Editing a minibinder against ribosomal protein bL9

The target is large ribosomal subunit protein bL9 from Flavobacteriia.

Target sequence: MNVILRQDVEGLGFEFEVVSVKPGYARNFLIPRGLATVATPNNVKALNEVLEARKAEEASLISAAKEKAAKLEGLVVKIEAKVGTGDKLFGSVNNGDLAEALVKAGVEIEKKNIKIPGNTIKRLGKYEAKVRFHREVEVDYGFEIIPDAASIKAAEEAAKTRAELAKLDAEKAAKANTEEGSFFNFDNPIYANDKKAKKEEVSEEVTTEETPSTEE

Starting binder: SLEEIMEALERRLEEAFDELLDEIGDDETEEEFYERAAKAFKKIIKDVAKRFNVTEKEAKEVMRLYMAKIEDPFLFVQFKKIYDKIERQ

All structures and binding outcomes here are computed predictions, not measurements.

1. Problem: The starting binder is the first incumbent, the design to beat. What happens with valine in place of Ile24, serine in place of Glu58 and asparagine in place of Arg64? Solution: Computed binding goes down, and the edits are dropped. Losing Arg64's salt bridge to target Asp169, or trimming Ile24 against target Phe90, may be responsible, but the variant cannot be placed reliably.

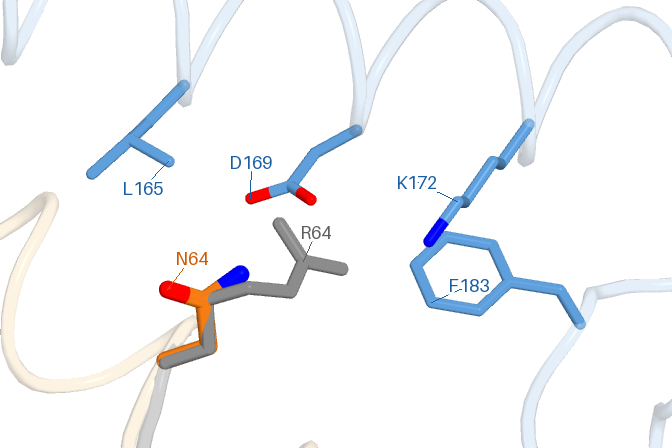
Asparagine (orange) in place of Arg64 (gray), overlaid on the earlier pose, with target Leu165, Asp169 and Lys172 (blue). Only one of the repeated predictions is pictured each time, with dashes for its possible hydrogen bonds; the description keeps to bonds found in a majority of the models.

2. Problem: What about tyrosine in place of Phe33, arginine in place of Glu58 and phenylalanine in place of Ala68? Solution: The incumbent stays, as computed binding falls. Originally, Phe33 touches target Phe90 and Ala68 makes a backbone hydrogen bond to target Arg162. Without a trustworthy new pose, the cause remains open.

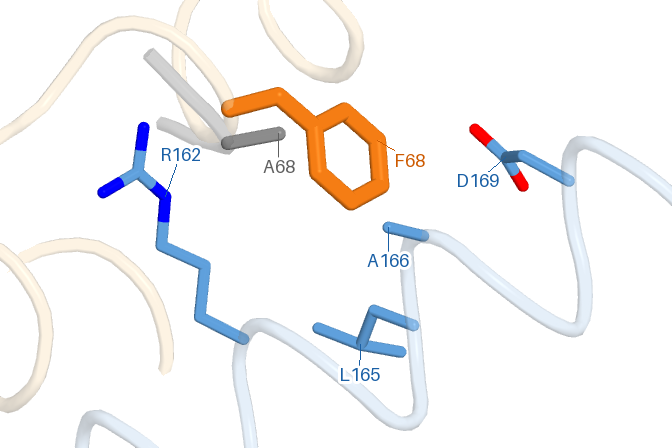
Phenylalanine in place of Ala68, with target Arg162, Leu165 and Asp169.

3. Problem: Does phenylalanine in place of Leu2, in helix 1, matter? Solution: Computed binding is about the same, so leucine stays. The ring keeps leucine's contact with target Phe184 and adds Asp187, Asn188 and Pro189, showing that extra contacts need not bring a gain.

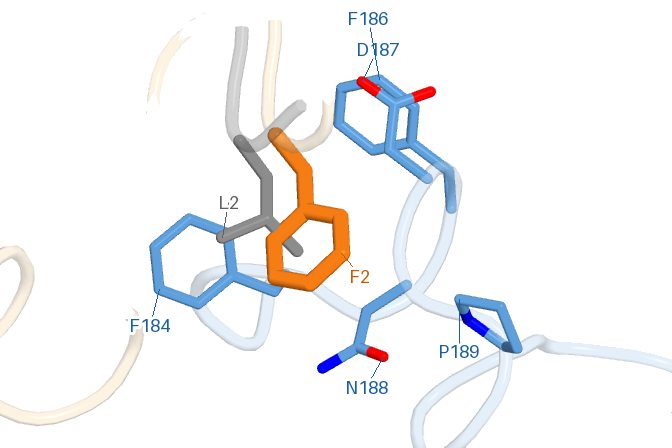
Phenylalanine in place of Leu2, with target Phe184, Asp187 and Pro189.

4. Problem: How does histidine in place of Gln78, in helix 4, fare? Solution: Computed binding goes up, making this the incumbent. Glutamine rests against target Gly84. Histidine does too, while also touching Phe90 and hydrogen-bonding to the Val83 backbone. A polar ring plausibly suits this spot, where exposed backbone lies beside an aromatic side chain.

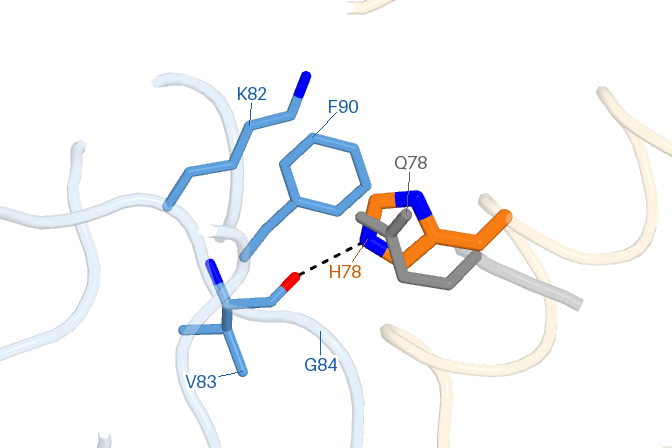
Histidine in place of Gln78, with target Val83, Gly84 and Phe90.

5. Problem: What follows from valine in place of Ile24, asparagine in place of Glu58 and arginine in place of Ala68? Solution: Computed binding drops, and none is kept. Arg68 gains a salt bridge to target Asp169 but gives up alanine's contact with Leu165. Binder position 58 loses target Phe186, and binder Glu30 loses Phe90, which Val24 still touches. The lost packing may outweigh the new charge pair.

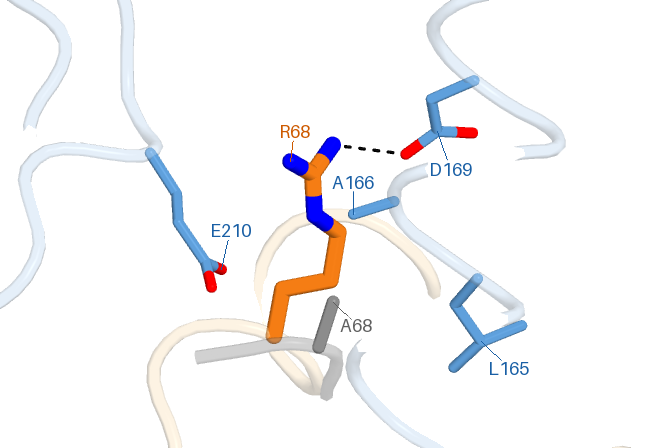
Arginine in place of Ala68, with target Leu165, Ala166 and Asp169.

6. Problem: This step puts tyrosine in place of Asp22, leucine in place of Ala68 and glycine in place of Phe76. What results? Solution: Computed binding goes down, leaving the incumbent unchanged. Asp22's salt bridge to target Lys88 disappears, as does Phe76's packing against target Ala158, Thr161 and Arg162, while position 68 retains target Leu165. Either loss could matter, and glycine may also destabilize helix 4.

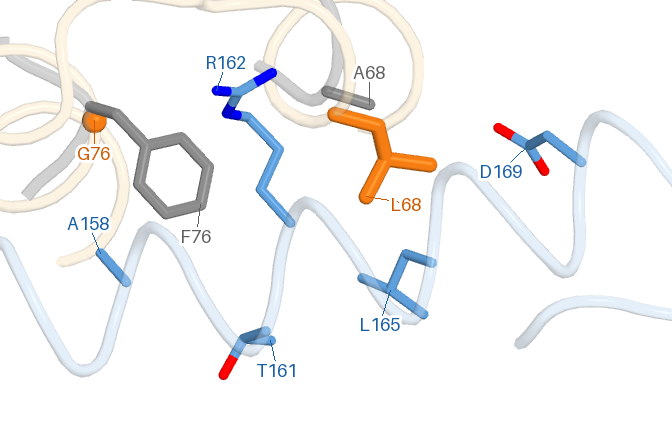
Leucine in place of Ala68 and glycine in place of Phe76, with target Ala158, Arg162 and Leu165.

7. Problem: What does methionine in place of Leu21, in helix 1, do? Solution: It lowers computed binding and is discarded. Both residues touch target Gly84, Lys88 and Phe90, so these contacts do not explain the result. The pose shifts, perhaps because branched leucine fits more snugly than flexible methionine.

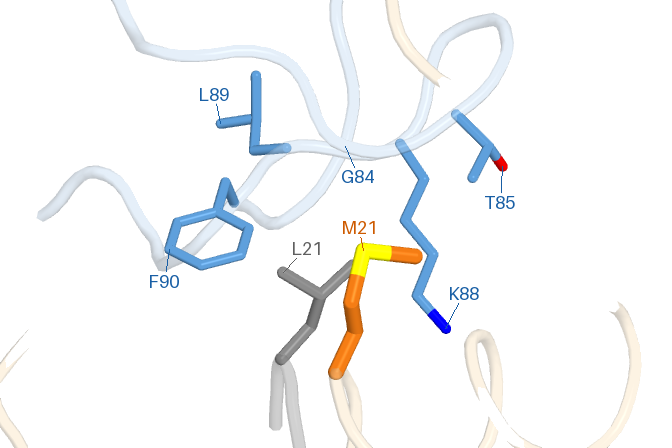
Methionine in place of Leu21, with target Gly84, Lys88 and Phe90.

8. Problem: What comes of valine in place of Ile5, aspartate in place of Glu61 and glutamate in place of Pro73? Solution: Computed binding holds steady, and the incumbent remains. In a shifted pose, Asp61 and Glu73 form salt bridges with target Lys172 and Arg162 respectively, while position 5 loses target Phe186. Gains and losses may cancel.

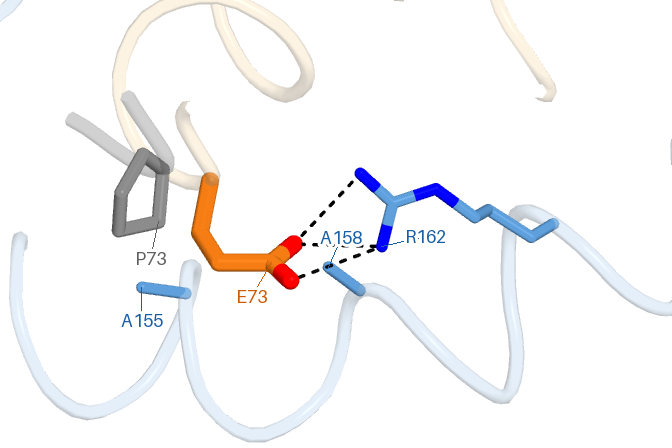
Glutamate in place of Pro73, with target Ala155, Ala158 and Arg162.

9. Problem: How does phenylalanine in place of Ile24, in the loop after helix 1, compare? Solution: Computed binding rises, and the edit is carried forward. Isoleucine touches only target Phe90, whereas phenylalanine also reaches Gly91. Binder Phe24 and Leu21 both gain backbone hydrogen bonds to target Lys122. A broad ring probably covers the Phe90 loop better than an aliphatic side chain.

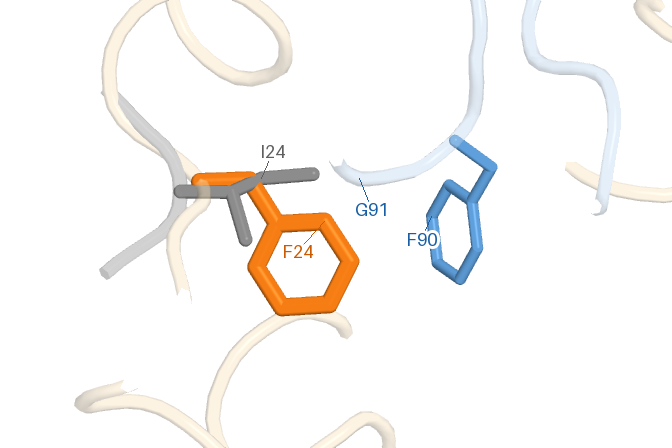
Phenylalanine in place of Ile24, the old binder overlaid on the new pose, with target Phe90 and Gly91.

10. Problem: What is the effect of tyrosine in place of Phe74, in helix 4? Solution: Computed binding hardly moves, so phenylalanine stays. Either ring lies against target Val83, Ser151 and Ala155, and the hydroxyl appears to add nothing.

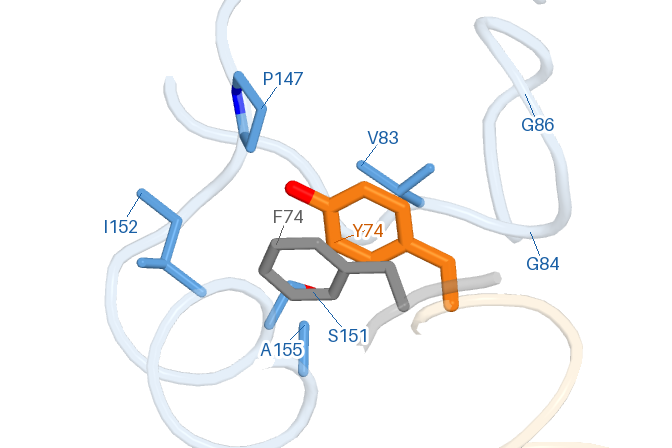
Tyrosine in place of Phe74, with target Val83, Ser151 and Ala155.

11. Problem: And tyrosine in place of Phe17, in helix 1? Solution: With computed binding about level, the edit is set aside. Phenylalanine only grazes target Gly84 and Thr85; tyrosine settles against both and hydrogen-bonds to the Gly84 backbone. That bond may merely repay the cost of stripping water from the hydroxyl.

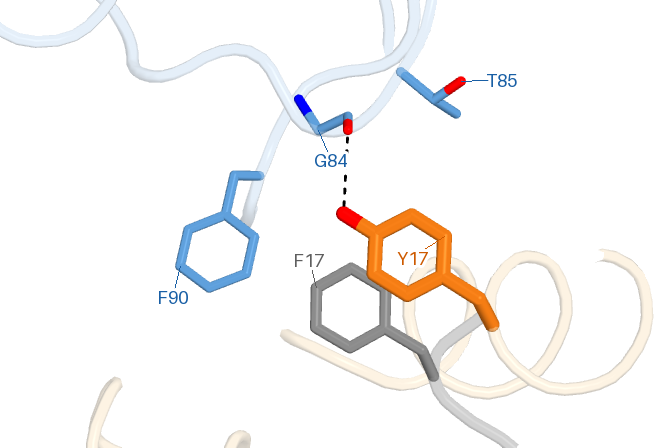
Tyrosine in place of Phe17, with target Gly84 and Thr85.

12. Problem: Does methionine in place of Leu65, in helix 3, make a difference? Solution: Computed binding is essentially unchanged, and the incumbent stands. Leucine's contact with target Asp169 fades to a light touch, suggesting that it contributes little.

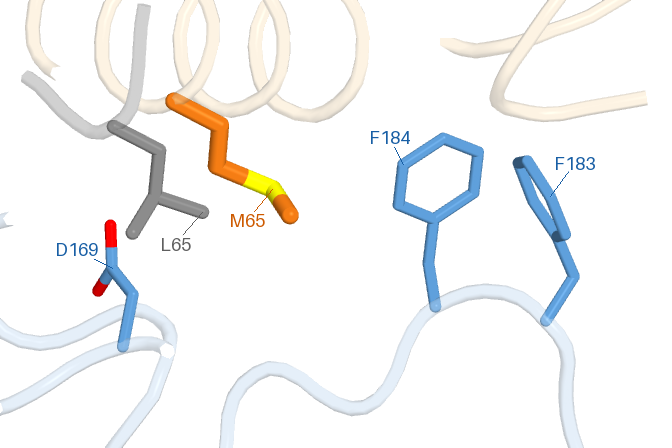
Methionine in place of Leu65, with target Asp169, Phe183 and Phe184.

13. Problem: This step has serine in place of Lys60, leucine in place of Phe74 and arginine in place of Phe76. How does it fare? Solution: Computed binding declines, and the edits are dropped. Position 60 has no lasting contact either way, and Leu74 keeps phenylalanine's partners as the pose shifts. Arg76 loses target Thr161 and Leu165 and brings positive charge near target Arg162, making it the likeliest cause, though it is not tested alone.

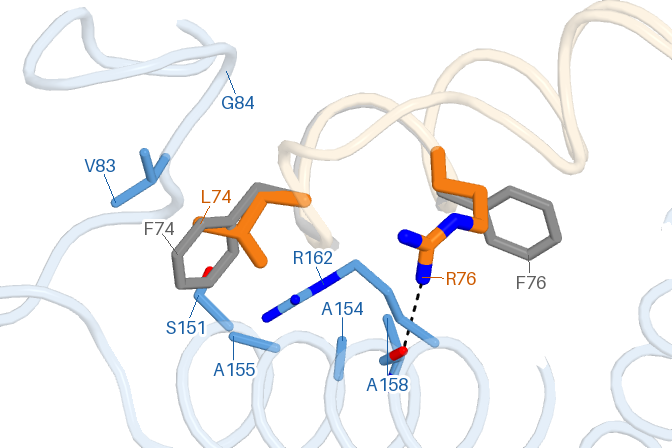
Leucine in place of Phe74 and arginine in place of Phe76, the old binder overlaid on the new pose, with target Val83, Ala158 and Arg162.

14. Problem: What happens with methionine in place of each of Leu65, Ile70 and Pro73? Solution: Computed binding goes up, and all three join the incumbent. Early in helix 4, Pro73 touches only target Ala155, while Met73 extends along the target helix to Ala158, Ala159 and Arg162. Loop residue 70 keeps its backbone hydrogen bond to Arg162, and Met65 just brushes target Asp169. The pose shifts, and binder Leu21 and Phe24 lose their bonds to target Lys122. Met73's cover of small nonpolar residues may explain the gain, but no variant isolates it.

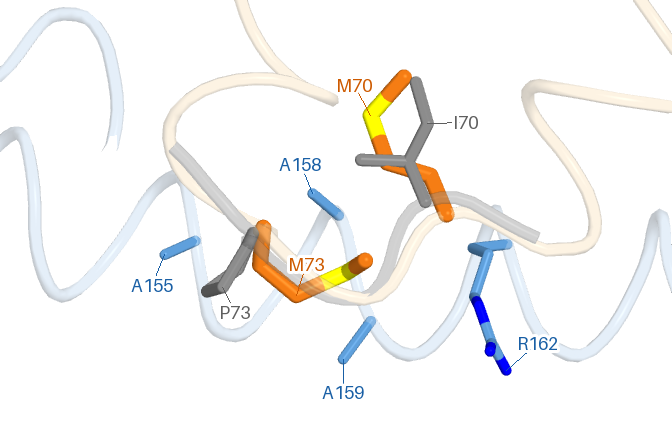
Methionine in place of Pro73 and Ile70, with target Ala155, Ala158, Ala159 and Arg162.

15. Problem: What does tyrosine in place of the loop residue Phe24 do? Solution: Computed binding stays about level, and phenylalanine is retained. Both rings cover target Phe90 and Gly91, although binder Tyr34 loses Phe90 in the variant. The ring itself seems to be what counts.

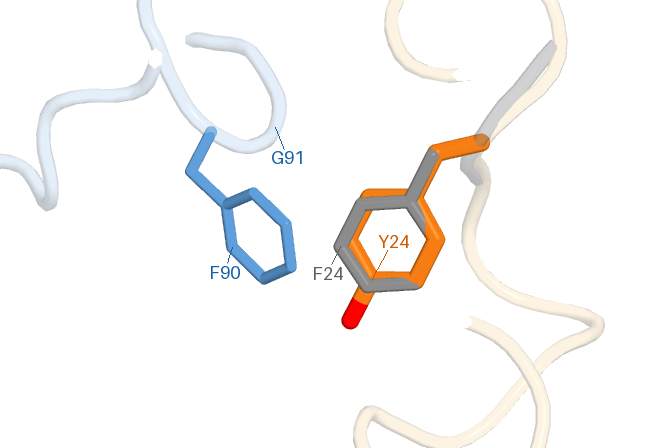
Tyrosine in place of Phe24, the old binder overlaid on the new pose, with target Phe90 and Gly91.

16. Problem: How does isoleucine in place of Phe76, in helix 4, compare? Solution: Computed binding falls, so the incumbent stays. Isoleucine keeps target Ala158 and Arg162 but loses Thr161 and Leu165. Hydrophobicity alone appears insufficient without the ring's reach across the helix turns.

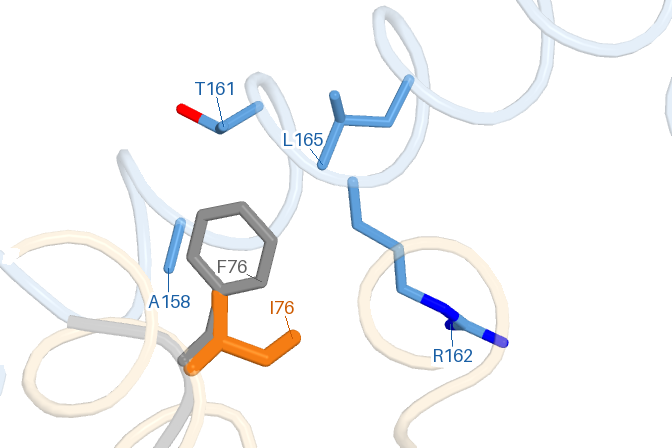
Isoleucine in place of Phe76, with target Ala158, Thr161, Arg162 and Leu165.

The best design comes from step 14 and carries Phe24, Met65, Met70, Met73 and His78. Its computed binding is far above the starting binder's, and its interface is confidently predicted.

Final binder: SLEEIMEALERRLEEAFDELLDEFGDDETEEEFYERAAKAFKKIIKDVAKRFNVTEKEAKEVMRMYMAKMEDMFLFVHFKKIYDKIERQ

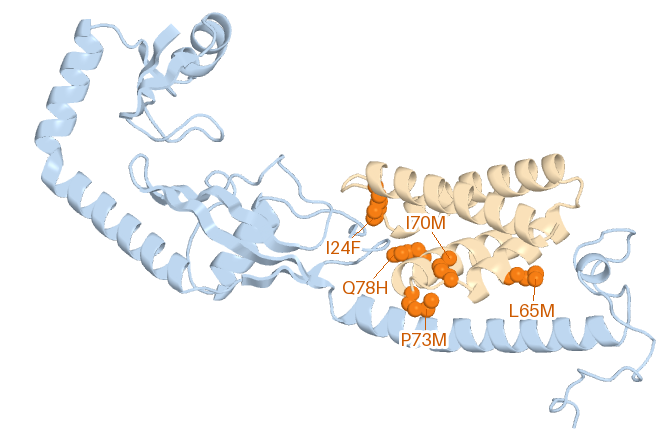
The final complex, with the target pale blue, the binder pale orange and the edited side chains as orange spheres.

Along the target loop from Lys82 to Gly91, the predictions favor surrounding Phe90 with the binder's Leu21, Phe33, Tyr34 and an aromatic ring at position 24, while histidine at 78 bonds to the Val83 backbone. Acidic binder residues pair with nearby target lysines: Asp18 and Asp22 with Lys88, and Glu30 with Lys82.

Along the target helix from Ser151 to Lys172, they favor broad nonpolar cover: phenylalanine at binder position 76, either phenylalanine or tyrosine at 74, and probably methionine at 73. Binder positions 68 and 70 supply backbone hydrogen bonds to target Arg162, while Glu61 and Arg64 pair with target Lys172 and Asp169.

The predictions argue against methionine at binder position 21 and isoleucine at 76. Less certainly, because they come only in combinations, they disfavor glycine or arginine at 76, valine at 24 and bulky residues at 68.